How can a small protein grip a site that is part bare backbone, part greasy side chain and part charge? The target, an aspartyl/asparaginyl/proline hydroxylase domain-containing protein, poses this problem with a strand flanked by loops and short helices. Polar groups need partners when water leaves, while nonpolar ones need a close fit. All structures and binding outcomes here are computed, not measured.

Target sequence: MENINWKKQHCGVIQGEYADVLELMPDLAELLKSFPENPNDFIWDVKVHMLMPNQYPCIPNWHRDMIPRDSELKEDESKIDESKPMYLWLSNAPLTIFKDEYGEEYEVEAGKWHRFTQRDWHCGQPAKEFTWHGLIRACHKDLGINSKTVNNPFENKSVLRRHCQVYLDAGNFKW

Starting binder, 65 residues: MIVKFIFDEETGEVTVDVTKGGKKKKLVVKSKEAVDLMFDSNIDPSQIKELKSLKKELVEKALSL

Folding the sequences together gives this model.
Amino acid sequence: MENINWKKQHCGVIQGEYADVLELMPDLAELLKSFPENPNDFIWDVKVHMLMPNQYPCIPNWHRDMIPRDSELKEDESKIDESKPMYLWLSNAPLTIFKDEYGEEYEVEAGKWHRFTQRDWHCGQPAKEFTWHGLIRACHKDLGINSKTVNNPFENKSVLRRHCQVYLDAGNFKW
Amino acid sequence: MIVKFIFDEETGEVTVDVTKGGKKKKLVVKSKEAVDLMFDSNIDPSQIKELKSLKKELVEKALSL
């Protein structure tokens, strides 16, 4: 698998169906073909961002993705469906860490598909140097039905939005 | 204090979301120059410094709301 030149990809956040992402970013074709499941069962998030030192590629607080919530917006673990996975792929590591069921932290290995579920706590880590970062998340489409953000966020009419989202800790950022 | 920046290429808007002491503050400004810098794959050191300075000003402005 060839290294992707992330500086030359569509910078920003792209969310869409497999075919749409592949059409917009054809250089990802071999990477996406390595996906271990049927890619049409998933909604794809591709994030390509320039990170400055101490910037985070994703939410730096411990969180869970697509966590089900009740009518009062409280997390509802009874609705977690571990049979409907998500996957994470990182161009550089370690910019995301997870906790296992015993609370032990582990790093996501770059260049490999990391399977996870709604139960899995994770957070972004700060870049140590100026870097271009590619982050890909594949979410099983059935997870969108139970998402807290909208009744079905994967039915969003806008498939592709070009925006850049970065996080920093203002108390530790070297201005 | 975690700050979220959103740079929107279509609108040229920069959104700054700050949470401090349980209070949420949001600033939206138009700065196509800042957005263009965030999407520039050939950004150089002087442009990086400019972008850092702008981000600092935006955080301070958001906190003053």
């Amino acid at each position: 698998m060839e290294n992707i030149n992330w500086k030359k990809q569509h910078c920003g956040v792209i969310q869409g169906e497999y075919a749409d992402v592949l059409e917009l970013m054809p250089d990802l074709a071999e990477l996406l073909k390595s996906f271990p499941e049927n890619p049409n069962d998933f909604i794809w998030d591709v994030k390509v961002h320039m990170l400055m030192p101490n910037q985070y590629p994703c939410i730096p607080n411990w969180h869970r993705d697509m966590i089900p919530r009740d009518s009062e917006l409280k997390e509802d673990e009874s609705k977690i469906d571990e049979s409907k996975p998500m996957y994470l792929w990182l161009s550089n590591a370690p910019l995301t860490i997870f906790k296992d069921e015993y609370g032990e932290e582990y790093e996501v290995e770059a260049g490999k598909w990391h399977r996870f579920t709604q139960r899995d706590w994770h957070c972004g880590q700060p870049a140590k140097e100026f870097t271009w970062h590619g982050l890909i998340r594949a979410c099983h489409k059935d997870l969108g039905i139970n998402s807290k953000t909208v009744n079905n966020p994967f039915e969003n009419k806008s498939v592709l939005r070009r925006h850049c989202q970065v996080y920093l800790d203002a108390g530790n950022f070297k201005w | 204090m975690i700050v979220k920046f959103i740079f929107d290429e279509e609108t040229g808007e920069v959104t700054v979301d700050v949470t401090k002491g349980g209070k949420k503050k949001k600033l939206v400004v138009k700065s196509k120059e800042a957005v263009d810098l965030m999407f520039d794959s050939n950004i150089d050191p002087s442009q990086i410094k400019e972008l850092k300075s702008l981000k600092k000003e935006l955080v301070e402005k958001a906190l003053s709301l």

The binder's first strand pairs with the target's backbone from R162 to A170. Its first helix meets target C164, and its second lies against target M52, F130 and W175. Each round mutates the parent, the best binder so far, and mutations always name binder residues.

What does F5D/I6F do in the binder's pairing strand?

Prediction: Binding is weaker, and the model cannot place the variant reliably. The parent's F5 rests on target V166 and L168, and its I6 on target H163 and Q165. A charged aspartate probably suits that nonpolar patch poorly, though the bulkier F6 could also contribute.

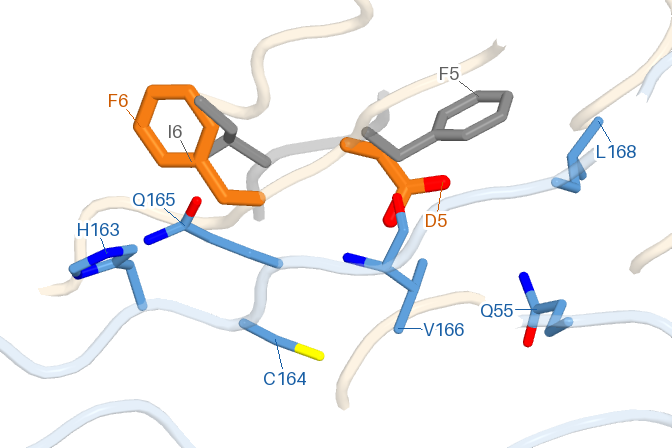
F5D/I6F laid onto the parent's pose near target Q165, V166 and L168, with old side chains gray, new ones orange and target residues blue. The close-ups each come from a single predicted structure, whose polar contacts are dashed; the description keeps to bonds found in a majority of the models.

How does M1F/F5W, with two larger side chains, fare?

Prediction: It is expected to hurt, and its pose is uncertain. Binder M1 hydrogen-bonds through backbone to target D169 and A170, so a ring has no obvious job there. Tryptophan may crowd F5's place beside target V166, but neither mutation is tested alone.

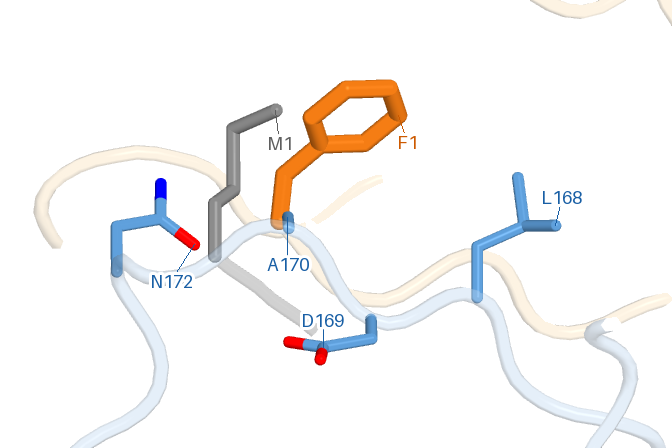
M1F beside target L168, D169 and A170.

What about I48M in the second helix?

Prediction: Binding is about unchanged, and the parent stays. Methionine leans on target F130 as isoleucine does, suggesting that either nonpolar chain can cover this ring.

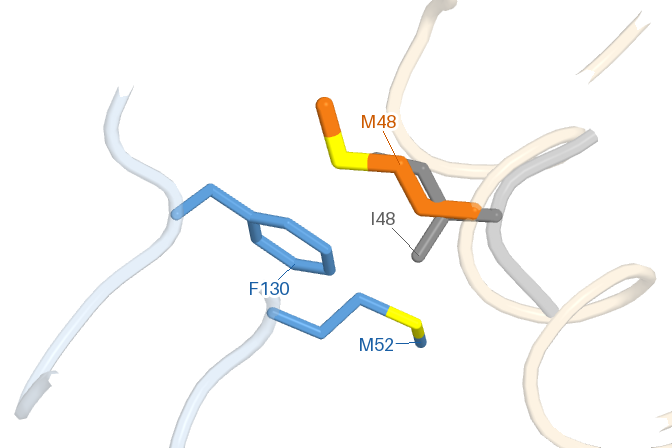
I48M with target M52 and F130.

Does V3T, which swaps a methyl for a hydroxyl, matter?

Prediction: The modelled interaction gets weaker, with no dependable pose. Binder V3 pairs with the backbone of target L168 and touches its side chain. Threonine has a similar shape, so its polarity is the likelier problem beside leucine.

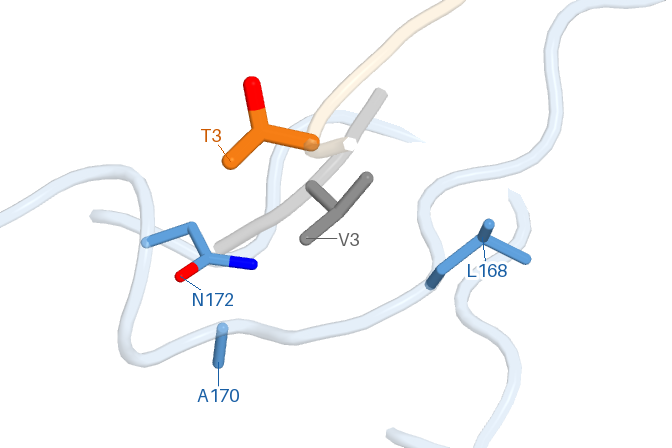
V3T near target L168 and A170.

What happens with E9L, in the loop after the strand?

Prediction: Binding is much stronger, and this becomes the parent. Leucine keeps the backbone bond and packing with target R162, while neighboring binder E10 takes over the salt bridge. Leucine may suit the hydrocarbon part of arginine, leaving its charged tip to E10. Binder F39 also shifts from target C11 to H10.

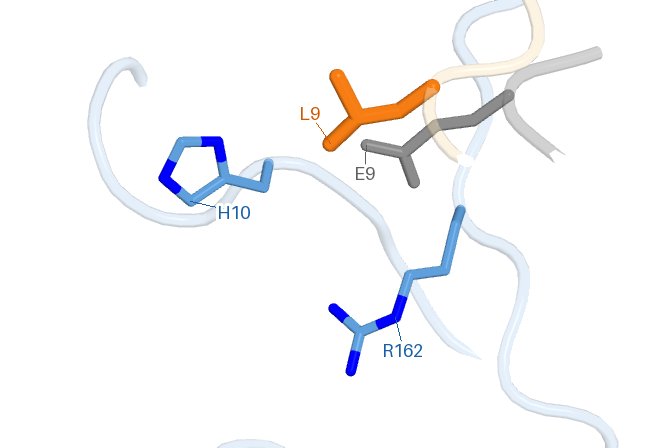
E9L with target H10 and R162.

How does L37A/I48L, one mutation in each helix, compare?

Prediction: A large loss results, and the placement is unreliable. Binder L37 only grazes target M50, while I48 sits against target M52 and F130. Alanine might loosen the binder's own fold, or leucine might fit differently; the contacts cannot say.

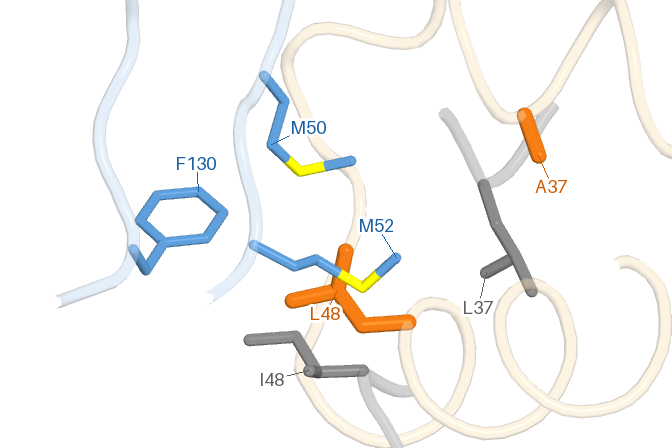
L37A/I48L near target M50, M52 and F130.

What does S41R do in the loop between the helices?

Prediction: It weakens binding. Serine simply touches target K7, whereas arginine hydrogen-bonds to the backbone of target K7 and Q9 and lies against K8. Meanwhile, binder E10 loses its salt bridge and M38 leaves target C164, so the new contacts may come at a cost elsewhere.

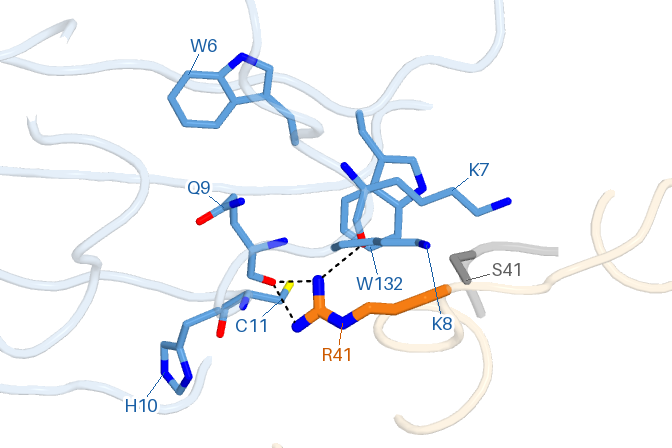
S41R with target K7, K8 and Q9.

What follows from F39G at the end of the first helix?

Prediction: Binding is far weaker, and no trustworthy pose emerges. The parent's ring nestles against target H10, H163 and C164. Glycine presumably leaves that space empty and may also destabilize the helix.

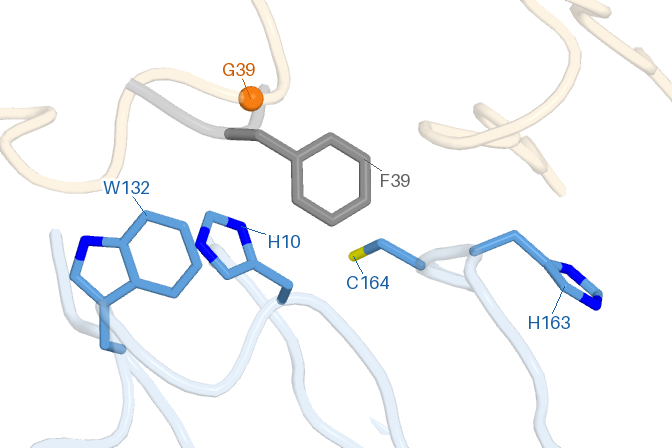
F39G laid onto the parent's pose near target H10, H163 and C164.

And L9N/K56V, at opposite ends of the interface?

Prediction: The pair is expected to hurt badly, with the pose left in doubt. Asparagine offers target R162 less nonpolar surface than L9 does, and valine may not reach target W175 as the long K56 does. Either could be responsible.

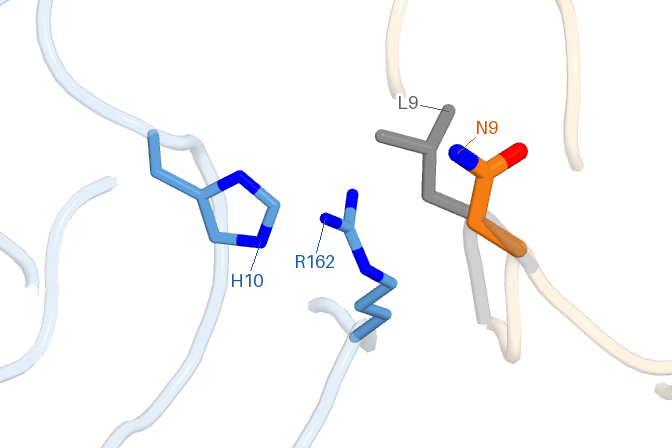
L9N beside target H10 and R162.

What about F39L, trading the ring for an aliphatic branch?

Prediction: The modelled interaction gets much weaker. Leucine makes no lasting contact with the target, and binder M38 and S41 slip off target M50 and K7. Taken with glycine, this suggests the position needs a ring's size and flat shape as well as hydrophobicity.

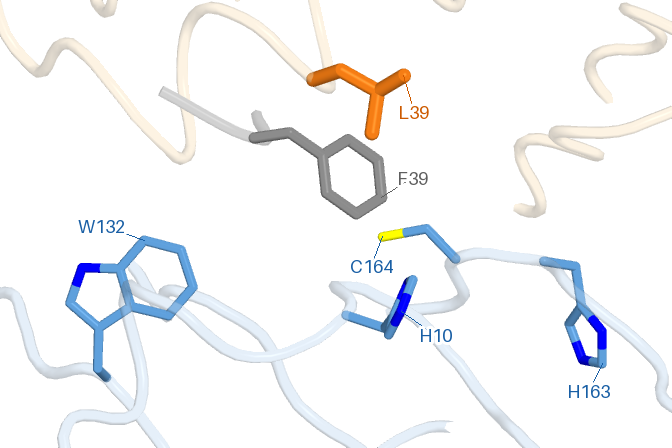
F39L near target H10, H163 and C164.

How do the neighboring amides of M38Q/D40N fare?

Prediction: Binding is stronger, and both mutations are carried forward. Glutamine keeps methionine's contact with target C164 and replaces packing on target M50 with a hydrogen bond to its backbone. Binder D40 hardly meets target W132, and N40 has no steady partner. The new bond is a plausible cause, though removing a charge may also count. The gain comes despite losing the E10 salt bridge.

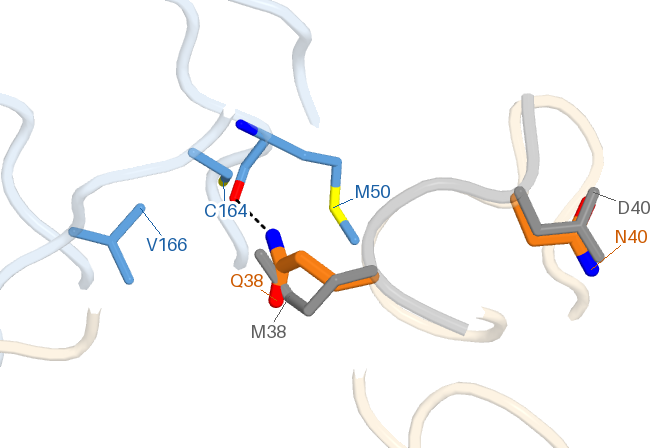
M38Q/D40N with target M50, C164 and V166.

What does D8S/L9I do where the strand turns?

Prediction: It produces a large loss. Binder D8 only brushes target R161, and L9 has no steady contact in this parent. Yet S8 touches target H163, and I9 bonds to and packs against target R162, so the contacts do not explain the outcome.

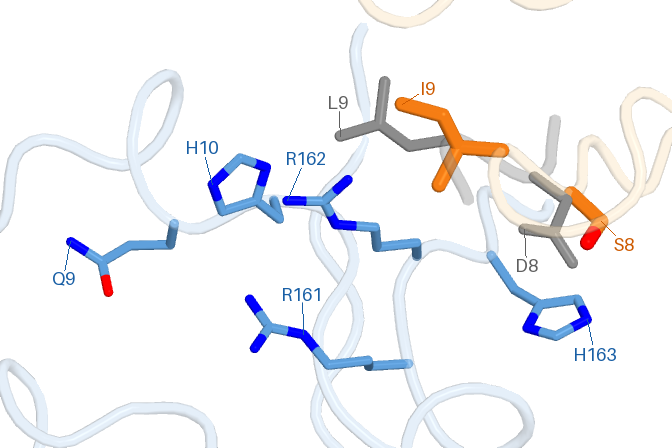
D8S/L9I near target R161, R162 and H163.

How about I6M/S41Y, in the strand and the loop between helices?

Prediction: Binding is much weaker. Methionine adds target H163 to isoleucine's contact with Q165. Tyrosine keeps serine's contact with target K7, bonds to its backbone and reaches W132. These additions leave the loss unexplained, although methionine does favor strands less than isoleucine.

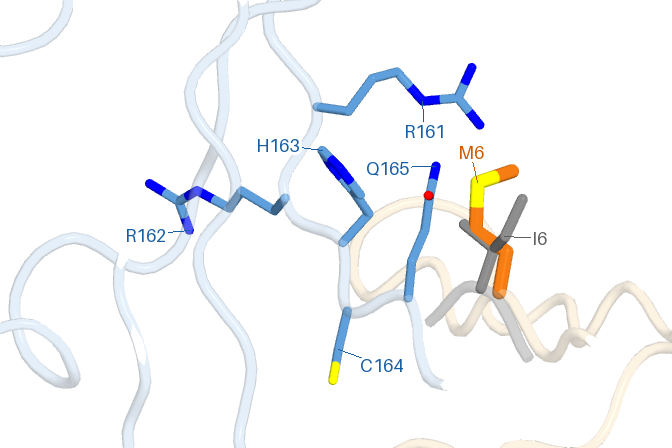
I6M with target H163, C164 and Q165.

What happens when arginine returns in S41R/K55Q?

Prediction: A large gain makes this the parent. Binder R41 bonds to the backbone of target K7 and now lies on W132, a ring that suits arginine's flat, positive end. At binder position 55, glutamine keeps lysine's contact with target W175, gives up target M52 and Q55, and gains L168. Binder Q38 now bonds to target Q55, while binder I43 and I48 settle on target M52 and P53.

Since S41R alone is predicted to hurt an earlier parent, its value may depend on K55Q or the inherited M38Q/D40N. Neither new mutation can take sole credit.

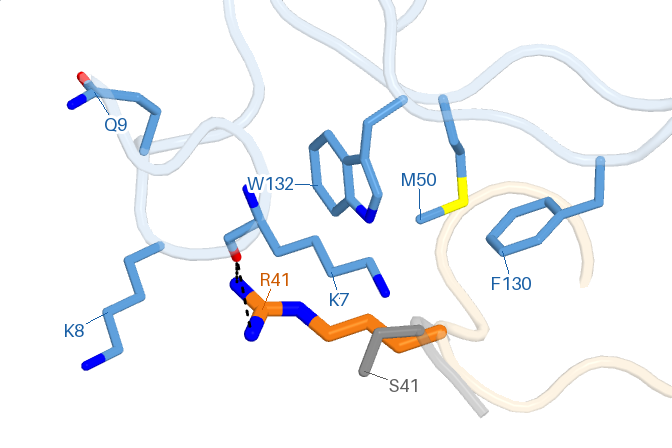
S41R with target K7, F130 and W132.

Do the nonpolar swaps F7M/L9I make a difference?

Prediction: They greatly weaken binding. Both positions keep their backbone bonds and packing, with target C164 and R162 respectively, but binder I43 and I48 lose target M52 and P53. The helical side may have shifted. Both losing variants with I9 carry a second mutation, so its role remains open.

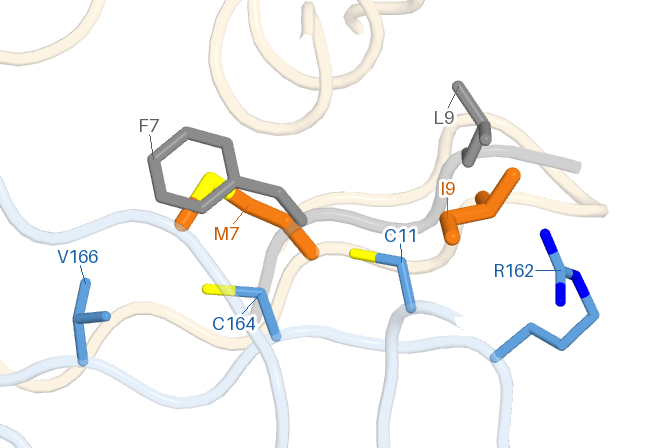
F7M/L9I near target C11, R162 and C164.

What comes of the rings introduced by F5H/R41F?

Prediction: The modelled interaction gets far weaker. Binder H5 keeps the backbone bond to target V166 but loses L168. Binder F41 touches target K7 and W132 but lacks arginine's hydrogen bond, and the contacts of I43 and I48 with target M52 and P53 disappear. Lost packing and lost bonding could both contribute.

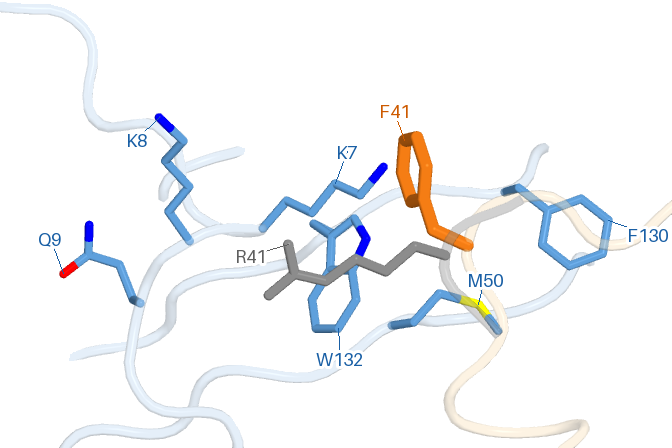
R41F with target K7, F130 and W132.

How does I6W/F39K play out?

Prediction: Binding is far weaker. Binder W6 meets target H163 and Q165 just as isoleucine does, but K39 retains only target C11, losing H163 and C164. Binder D8 and Q38 also lose hydrogen bonds. The earlier single mutations point to the missing F39 ring, without clearing W6.

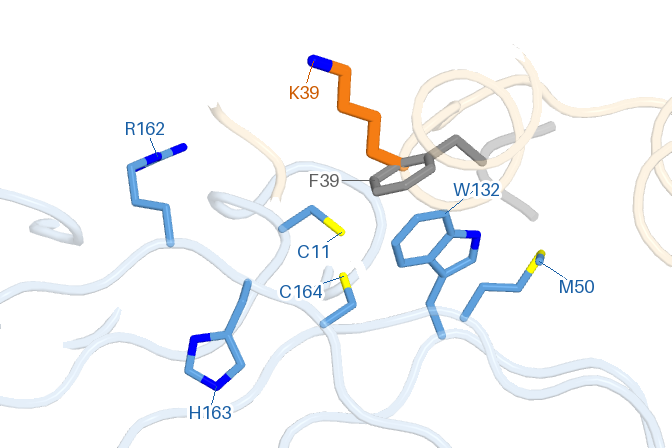
F39K near target C11, H163 and C164.

What do two tyrosines, R41Y/I48Y, bring?

Prediction: They bring a large loss. Binder Y41 abandons target K7 and W132 for M50 and M52, bonding to their backbone, while Y48 moves from target P53 to F130. Binder F7 loses its packing on target C164 and D8 lets go of H163, suggesting that the rings fit at the strand's expense.

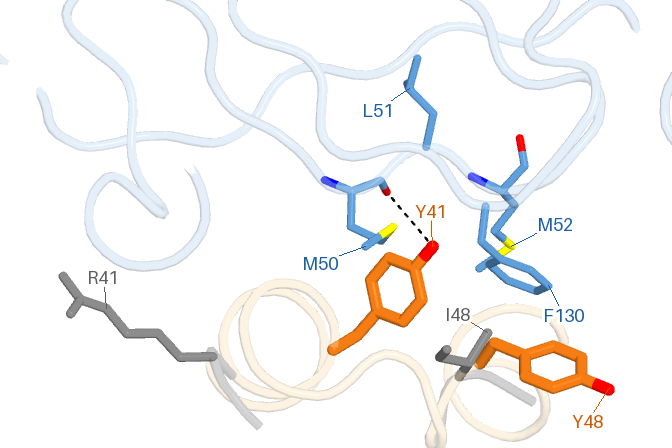
R41Y/I48Y near target M50, M52 and F130, with the parent laid onto the new pose.

The best design overall carries E9L/M38Q/D40N/S41R/K55Q. It has a confidently modelled interface and is predicted to bind far more strongly than the starting binder.

Final sequence: MIVKFIFDLETGEVTVDVTKGGKKKKLVVKSKEAVDLQFNRNIDPSQIKELKSLQKELVEKALSL

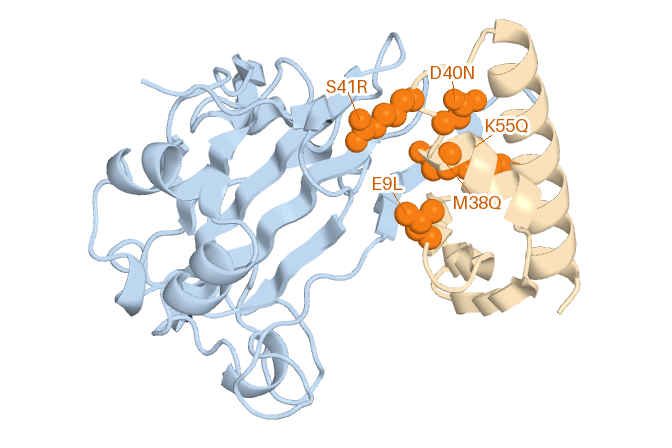
The final complex, with the target pale blue, the binder pale orange and side chains that differ from the start as orange spheres.

So what does this target want? The predictions favor a binder strand that pairs with target R162 through A170, carrying nonpolar V3, F5, I6 and F7, followed by leucine at position 9. The clearest side-chain preference is binder F39, set against target H163 and C164.

Around this core, they favor a glutamine at binder 38 that can hydrogen-bond, together with N40, and arginine at 41 when accompanied by glutamine at 55. Nonpolar binder I43, I48 and L51 cover target M52, P53 and F130, while binder Q55, K56 and V59 surround target W175.

They argue against threonine at binder 3 and replacing the ring at 39. More tentatively, since these come only in pairs, they disfavor substitutions at 5 and 6, isoleucine at 9 and aromatic rings at 41. Extra contacts at one position are no guarantee of stronger predicted binding.